The target is riboflavin kinase from an oomycete, the enzyme that phosphorylates riboflavin to flavin mononucleotide. Its site combines a helix bearing L117, L120, I121 and I124, strands bearing S69, E84 and H86, and loops around Y75 and F114.

Target sequence: MGEIQALKDFIYLQAKVVEGFGRGGKQLGCPTANLSREDLGEKLEQLSTGIYCGWATVNGHGPYKAVASIGWNPYFKNEVKTVEPHLLHHFEEDFYGATLKLLICGYLRPEMNFPSLESLITAIQNDIKQSEVWLDQTQQSESKMDSFFQKQI

The starting design is an 89-residue minibinder: MKEMFRKNLGEFGFSEAFYELVRELIEVVKNDEVLSEEKRQEIMKKYEITEKELDQMLEILKKAKEKNGGKLEITYQDLLPLQKVVLSN

Predicted starting complex, target first:
């Protein structure tokens, strides 16, 4: 059984959720005025590919538990490293175009190739289960609102 | 809107209908199968997808196979573009 490893330095990302499909290079594009796209790119380039967990807000709502895949998307002309967060919360409507704040705090495992869809599905389900438990164990009731998502510091 | 593909988001955002569709298309691409028009219509009807959507998903899988030296192995990153195709309508 692999153990989730707390990151030495938590990774703080903010971006807009890309509306629609077909704009793969904009999944986590800068939400505003040319400020964070370059910063997001530098932080993203420093992260190893793999499966991570943490917390996210969507337009200030949350925080929700999240699992994120950081990987190279091979379908673009130039290989593009992307962060694909999945929030462990059921939304009634799509939130594409929303501002997302993502705190990455745990590392689950490296990216893997799977020989079957069934093995990939099993791995995804295990990632989610492990992340939910780990995030609960690393949180006090007040820590879900820690400094990144803070009302004040 | 395709409701069968929007359910089960708690399982990393993929529904069982989506998994069954992808499984079927993986076999087509693994075997380098050229689908007959009859089989194409069966898939399109079963999963309520358009011919454009079917062709887009097959192309994504074929590119993944080409990138892996002719072996179709899949990652999380492969599933996301496929899901976006069926959720775009």

All structures and effects on binding described here are computed, and none has been measured. Each variant is made from the best design so far, the incumbent, and compared with it. Mutations always refer to the binder.

D78L, in helix 4, is expected to make little difference. The aspartate's hydrogen bond to target Y75 disappears, and leucine finds no lasting partner. The pose shifts and binder E73 gains a hydrogen bond to target N113, which may compensate. The starting design remains the incumbent.

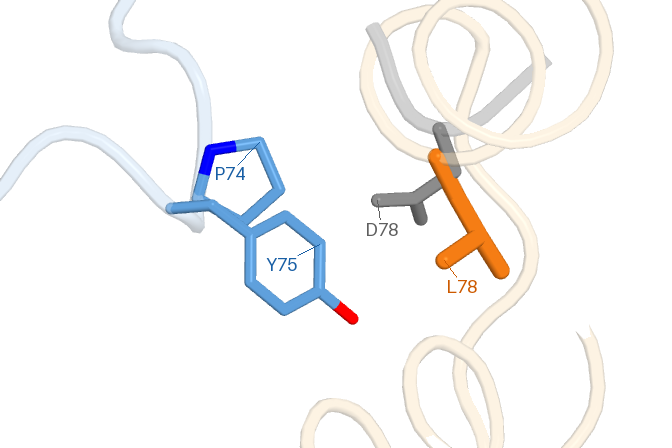
D78L beside target P74 and Y75, with the old side chain gray, the new one orange and target residues blue. Dashes in these pictures mark polar contacts in a single prediction; the description keeps to bonds found in a majority of the models.

F12D/T75N, a pair of loop mutations, is expected to help greatly and becomes the incumbent. Binder F12 lies against target H86, I124 and I128, whereas aspartate only grazes that patch. At position 75, packing against target N113 gives way to a hydrogen bond with it and contact with target E111. The pose shifts: binder R6 and E11 gain hydrogen bonds to target L28 and H86, while binder K30 loses one to target P115. The new seating may matter, but neither mutation can be credited alone.

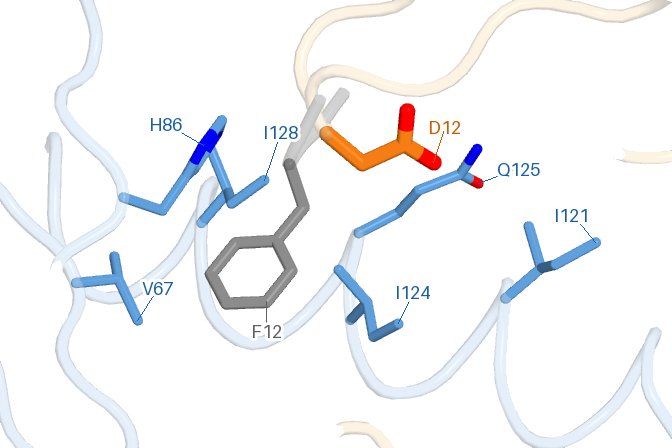
F12D among target H86, I121, I124, Q125 and I128.

N75S is expected to help further and is carried forward. Serine keeps the contact with target E111 but gives up the hydrogen bond to target N113, and binder R6 and K84 also lose contacts. A smaller polar residue may suit this loop, though the contacts do not explain the gain.

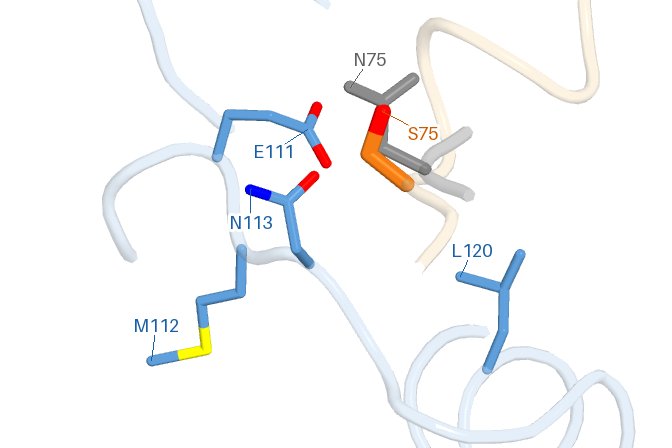
N75S with target E111, M112, N113 and L120.

In helix 4, L79R/K84Q is expected to hurt badly and is rejected. In the incumbent, binder L79 rests against target L120, and binder K84 forms a salt bridge with target E84. The variant cannot be placed reliably, so its contacts are unknown. A charge at a hydrophobic contact, the loss of an ion pair, or both could be responsible.

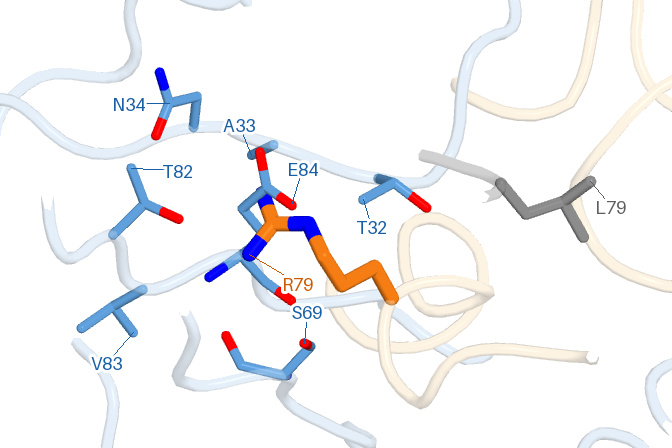
L79R, laid onto the earlier design's pose, with target T32, N34, S69, T82 and E84.

Q77T, in the same helix, is expected to hurt, so glutamine stays. It hydrogen-bonds to target S69 and lies against target E111, both of which threonine merely brushes. The shorter, branched side chain probably lacks the necessary reach.

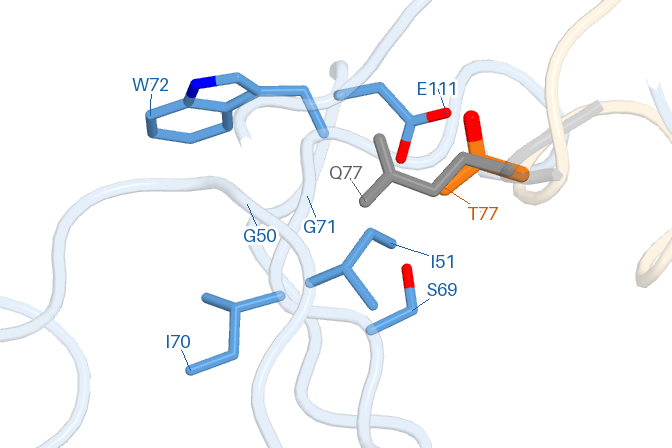
Q77T near target S69, G71, W72 and E111.

No appreciable effect is expected from R6S, and the incumbent stands. The loop arginine lies against target Q27 and L28, while serine makes no persistent contact, suggesting that this packing contributes little.

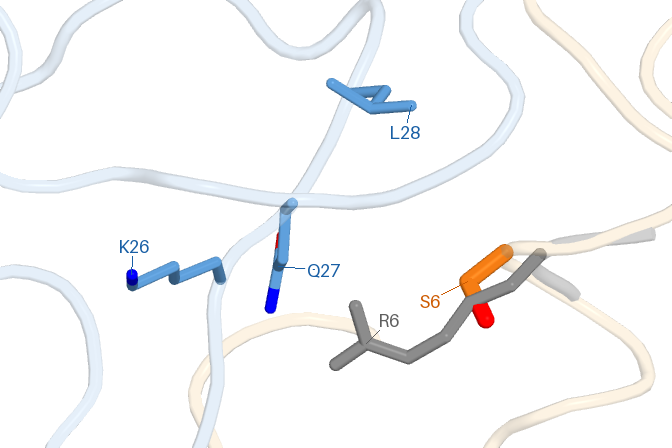
R6S beside target K26, Q27 and L28.

P81A is expected to help and joins the incumbent. Proline contacts target Y75, whereas alanine contacts both target P74 and Y75. Binder Q77 gains a hydrogen bond to target N73 and binder K84 meets target N34, although binder I60 leaves target Y75. Alanine restores a backbone amide hydrogen and favors helical structure, which may let helix 4 settle better against this loop.

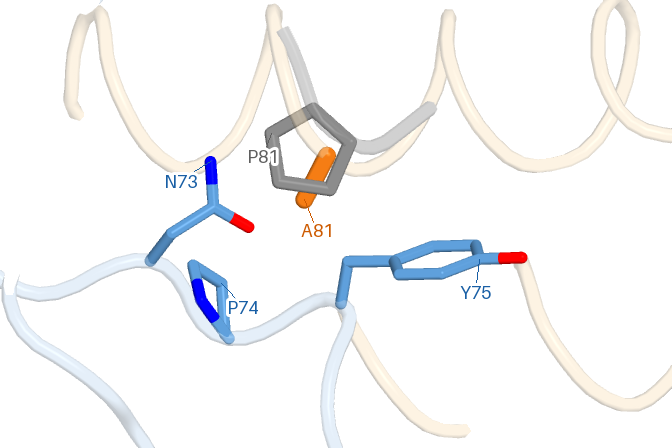
P81A with target N73, P74 and Y75.

R6N is expected to be neutral and is not kept. Arginine now hydrogen-bonds to the backbone of target R23 and rests on target L28, while asparagine only skims target L28 and G29. Elsewhere, binder S88 gains contact with target F21 as binder K84 loses target N34.

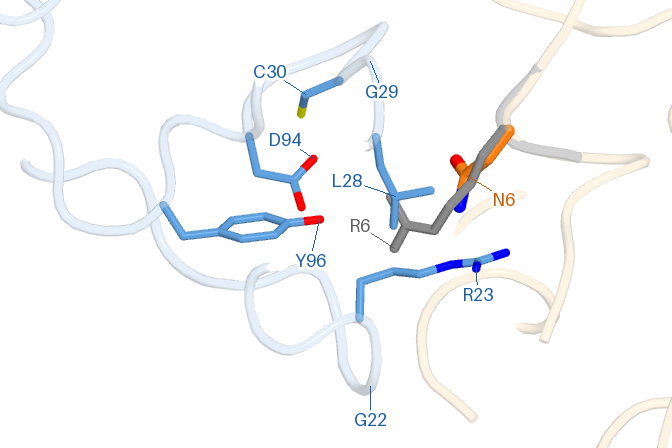
R6N near target R23, L28, G29 and C30.

The loop mutation F14W is expected to hurt and is discarded. Phenylalanine scarcely reaches target I124, whereas tryptophan packs against target P31, and binder K84 loses contact with target N34. The larger ring may disturb the neighboring fit, so an added contact need not be a benefit.

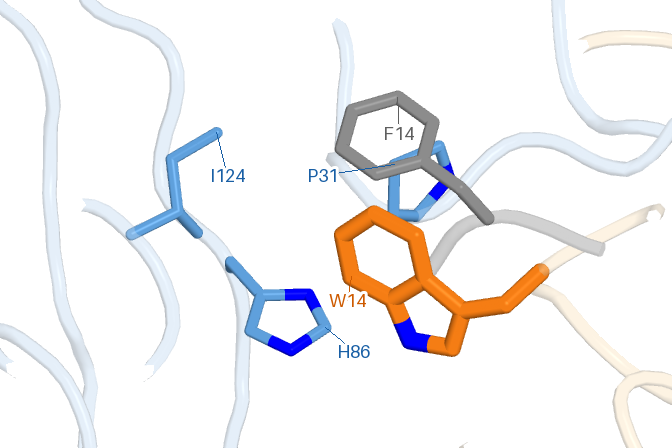
F14W with target P31, H86 and I124.

With I74M, binding is expected to stay about the same, and isoleucine is retained. This loop position keeps its backbone hydrogen bond to the backbone of target F114 and its packing against target L120. Methionine loses target L117, perhaps offset by new contacts from binder N68 to target N113 and from binder L87 to target C30.

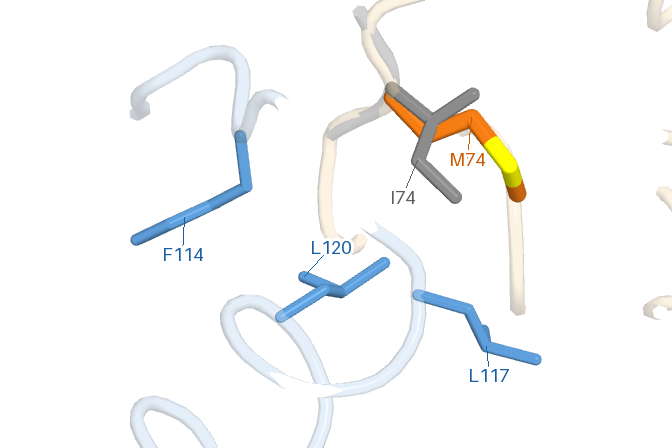
I74M beside target F114, L117 and L120.

I26Q, in helix 1, is expected neither to help nor to hurt, leaving the incumbent in place. Both side chains only graze target L117, which may be why a polar residue is tolerated. Binder L79 takes over from binder I74 in packing against that leucine.

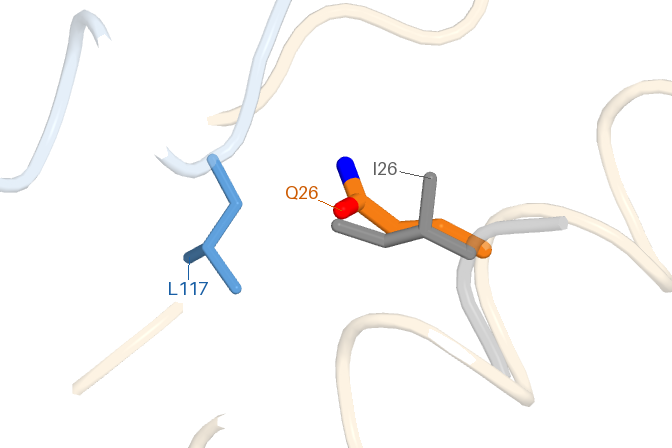
I26Q beside target L117.

Little change is expected from R6K, which is also set aside. Lysine preserves the charge but loses the contacts with target R23 and L28, making only glancing contact with target K26. Since serine, asparagine and lysine all fare like arginine, its particular interactions appear dispensable.

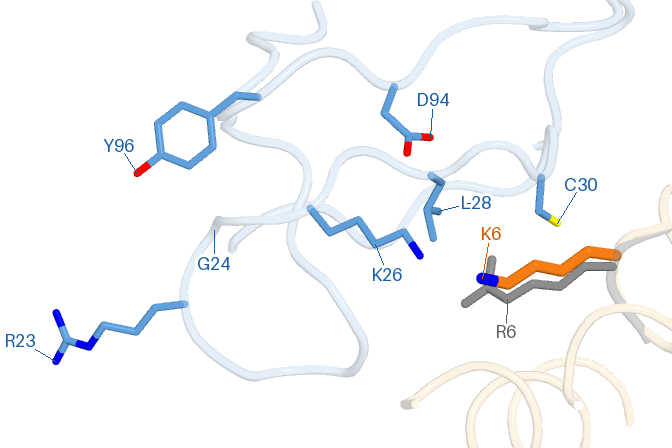
R6K near target R23, G24, K26 and L28.

D12Y/K84R is expected to hurt and is not adopted. Binder D12 hydrogen-bonds to target Q125 in the incumbent, and tyrosine replaces that bond with packing against target Q125 and I128. At position 84, arginine still contacts target N34 and Y75, but the salt bridge moves from target E84 to E19. Either change in polar pairing could be costly, and this variant alone cannot separate them.

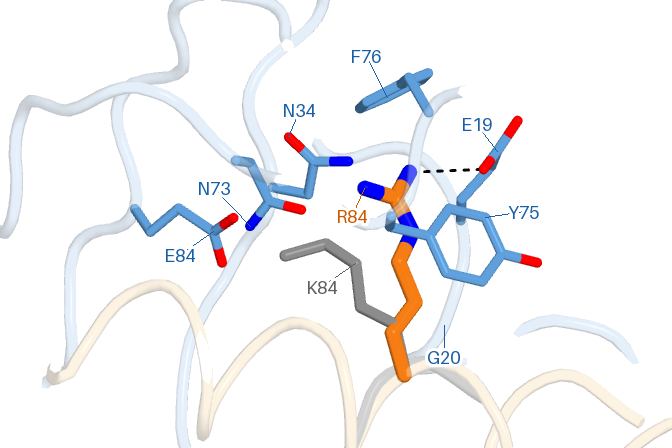
K84R among target E19, N34, Y75 and E84.

K63E/E73I is likewise expected to hurt, and the incumbent holds. Binder K63, in helix 3, has only a marginal contact with target K77, and glutamate has no stable one. At loop position 73, isoleucine covers target N113, F114 and P115 just as glutamate does. The cost may be indirect, since binder K67 loses its salt bridge to target E79 and binder Q77 its packing against target N73, but it cannot be assigned to either mutation.

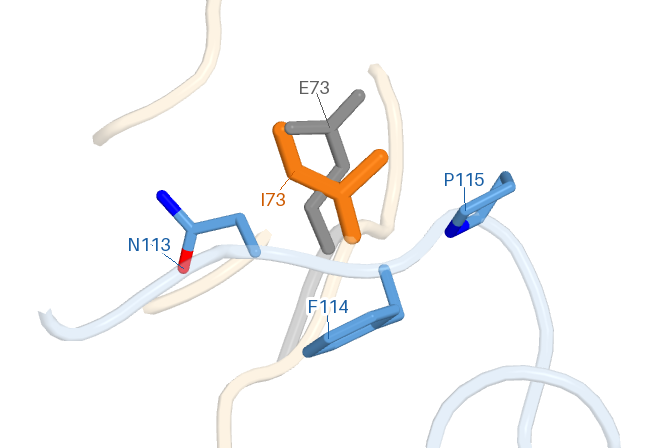
E73I with target N113, F114 and P115.

N68G, in helix 3, is expected to leave binding much as it is and is not carried forward. Asparagine hardly engages target N113, so removing the side chain apparently sacrifices little.

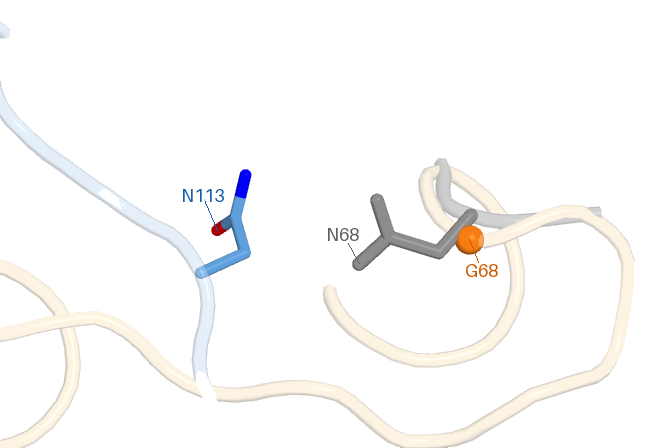
N68G beside target N113.

For R23I, in helix 1, the expected effect is again negligible, and arginine stays. Isoleucine preserves packing against target L117 but cannot form the salt bridge to target E118. That bridge may be worth little, or gains elsewhere may balance it, including a hydrogen bond from binder Q77 to target T82.

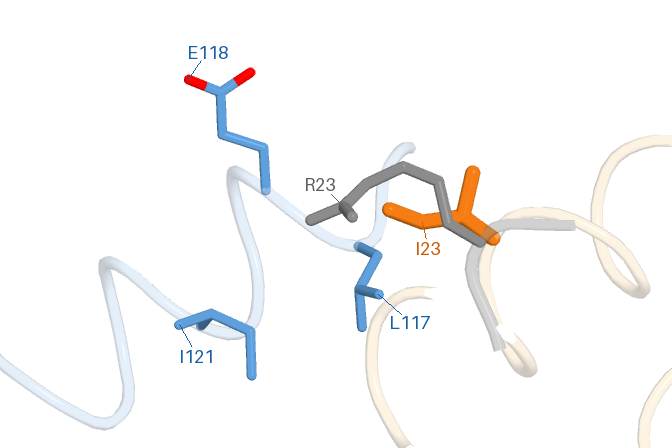
R23I with target L117, E118 and I121.

K84R alone is expected to be neutral and does not displace the incumbent. Arginine retains the salt bridge to target E84 and the packing against target N34 and Y75, adding contact with target F21 and a hydrogen bond to target N73. Its tolerance here points to D12Y as the likelier liability in D12Y/K84R, although the two mutations may interact.

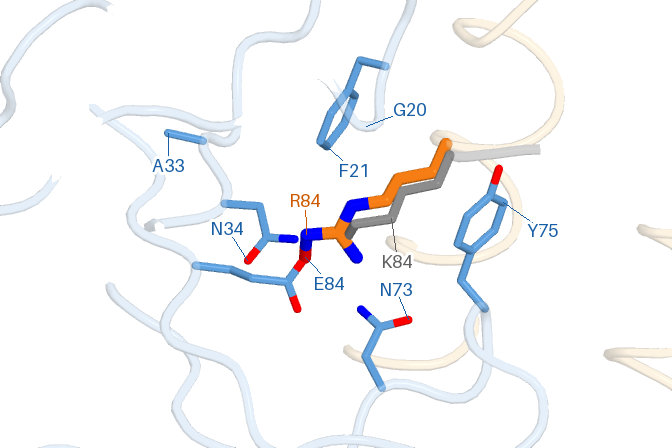
K84R among target F21, N34, N73, Y75 and E84.

The best design overall carries F12D/T75S/P81A relative to the start. It is predicted to bind far better, and its interface is modelled with confidence.

Final sequence: MKEMFRKNLGEDGFSEAFYELVRELIEVVKNDEVLSEEKRQEIMKKYEITEKELDQMLEILKKAKEKNGGKLEISYQDLLALQKVVLSN

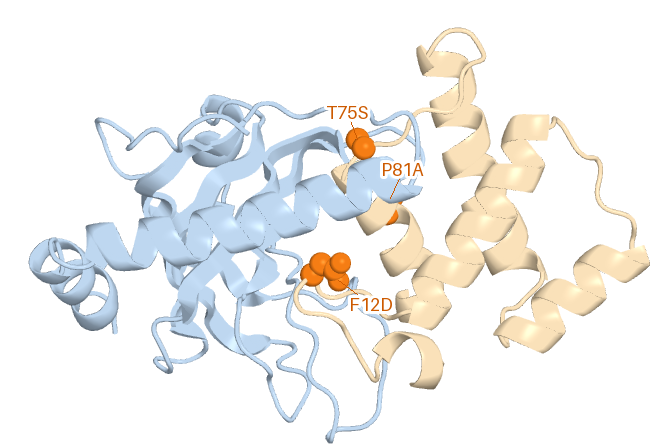
The final complex, with the target pale blue, the binder pale orange and side chains that differ from the start as orange spheres.

Against this target, the predictions favor a binder that combines hydrophobic packing with well-placed polar groups. Binder Y19, V22, I74, Y76 and L79 cover the target's helical face of L117, L120, I121 and I124, while the backbone at binder position 74 pairs with target F114. Helix 4 does best with glutamine at 77 reaching target S69 and N73, and alanine rather than proline at 81 against target P74 and Y75. Either lysine or arginine at 84 can pair with target E84. In the binder's loops, the predictions favor serine over asparagine at 75 and aspartate over an aromatic residue at 12, although the latter preference rests on paired mutations.

Binder positions 6, 23, 26, 68 and 78 tolerate the replacements tried. The predictions argue against shortening Q77 to threonine, enlarging F14 to tryptophan and combining K63E with E73I, and most strongly against placing a charge at 79 while removing the one at 84.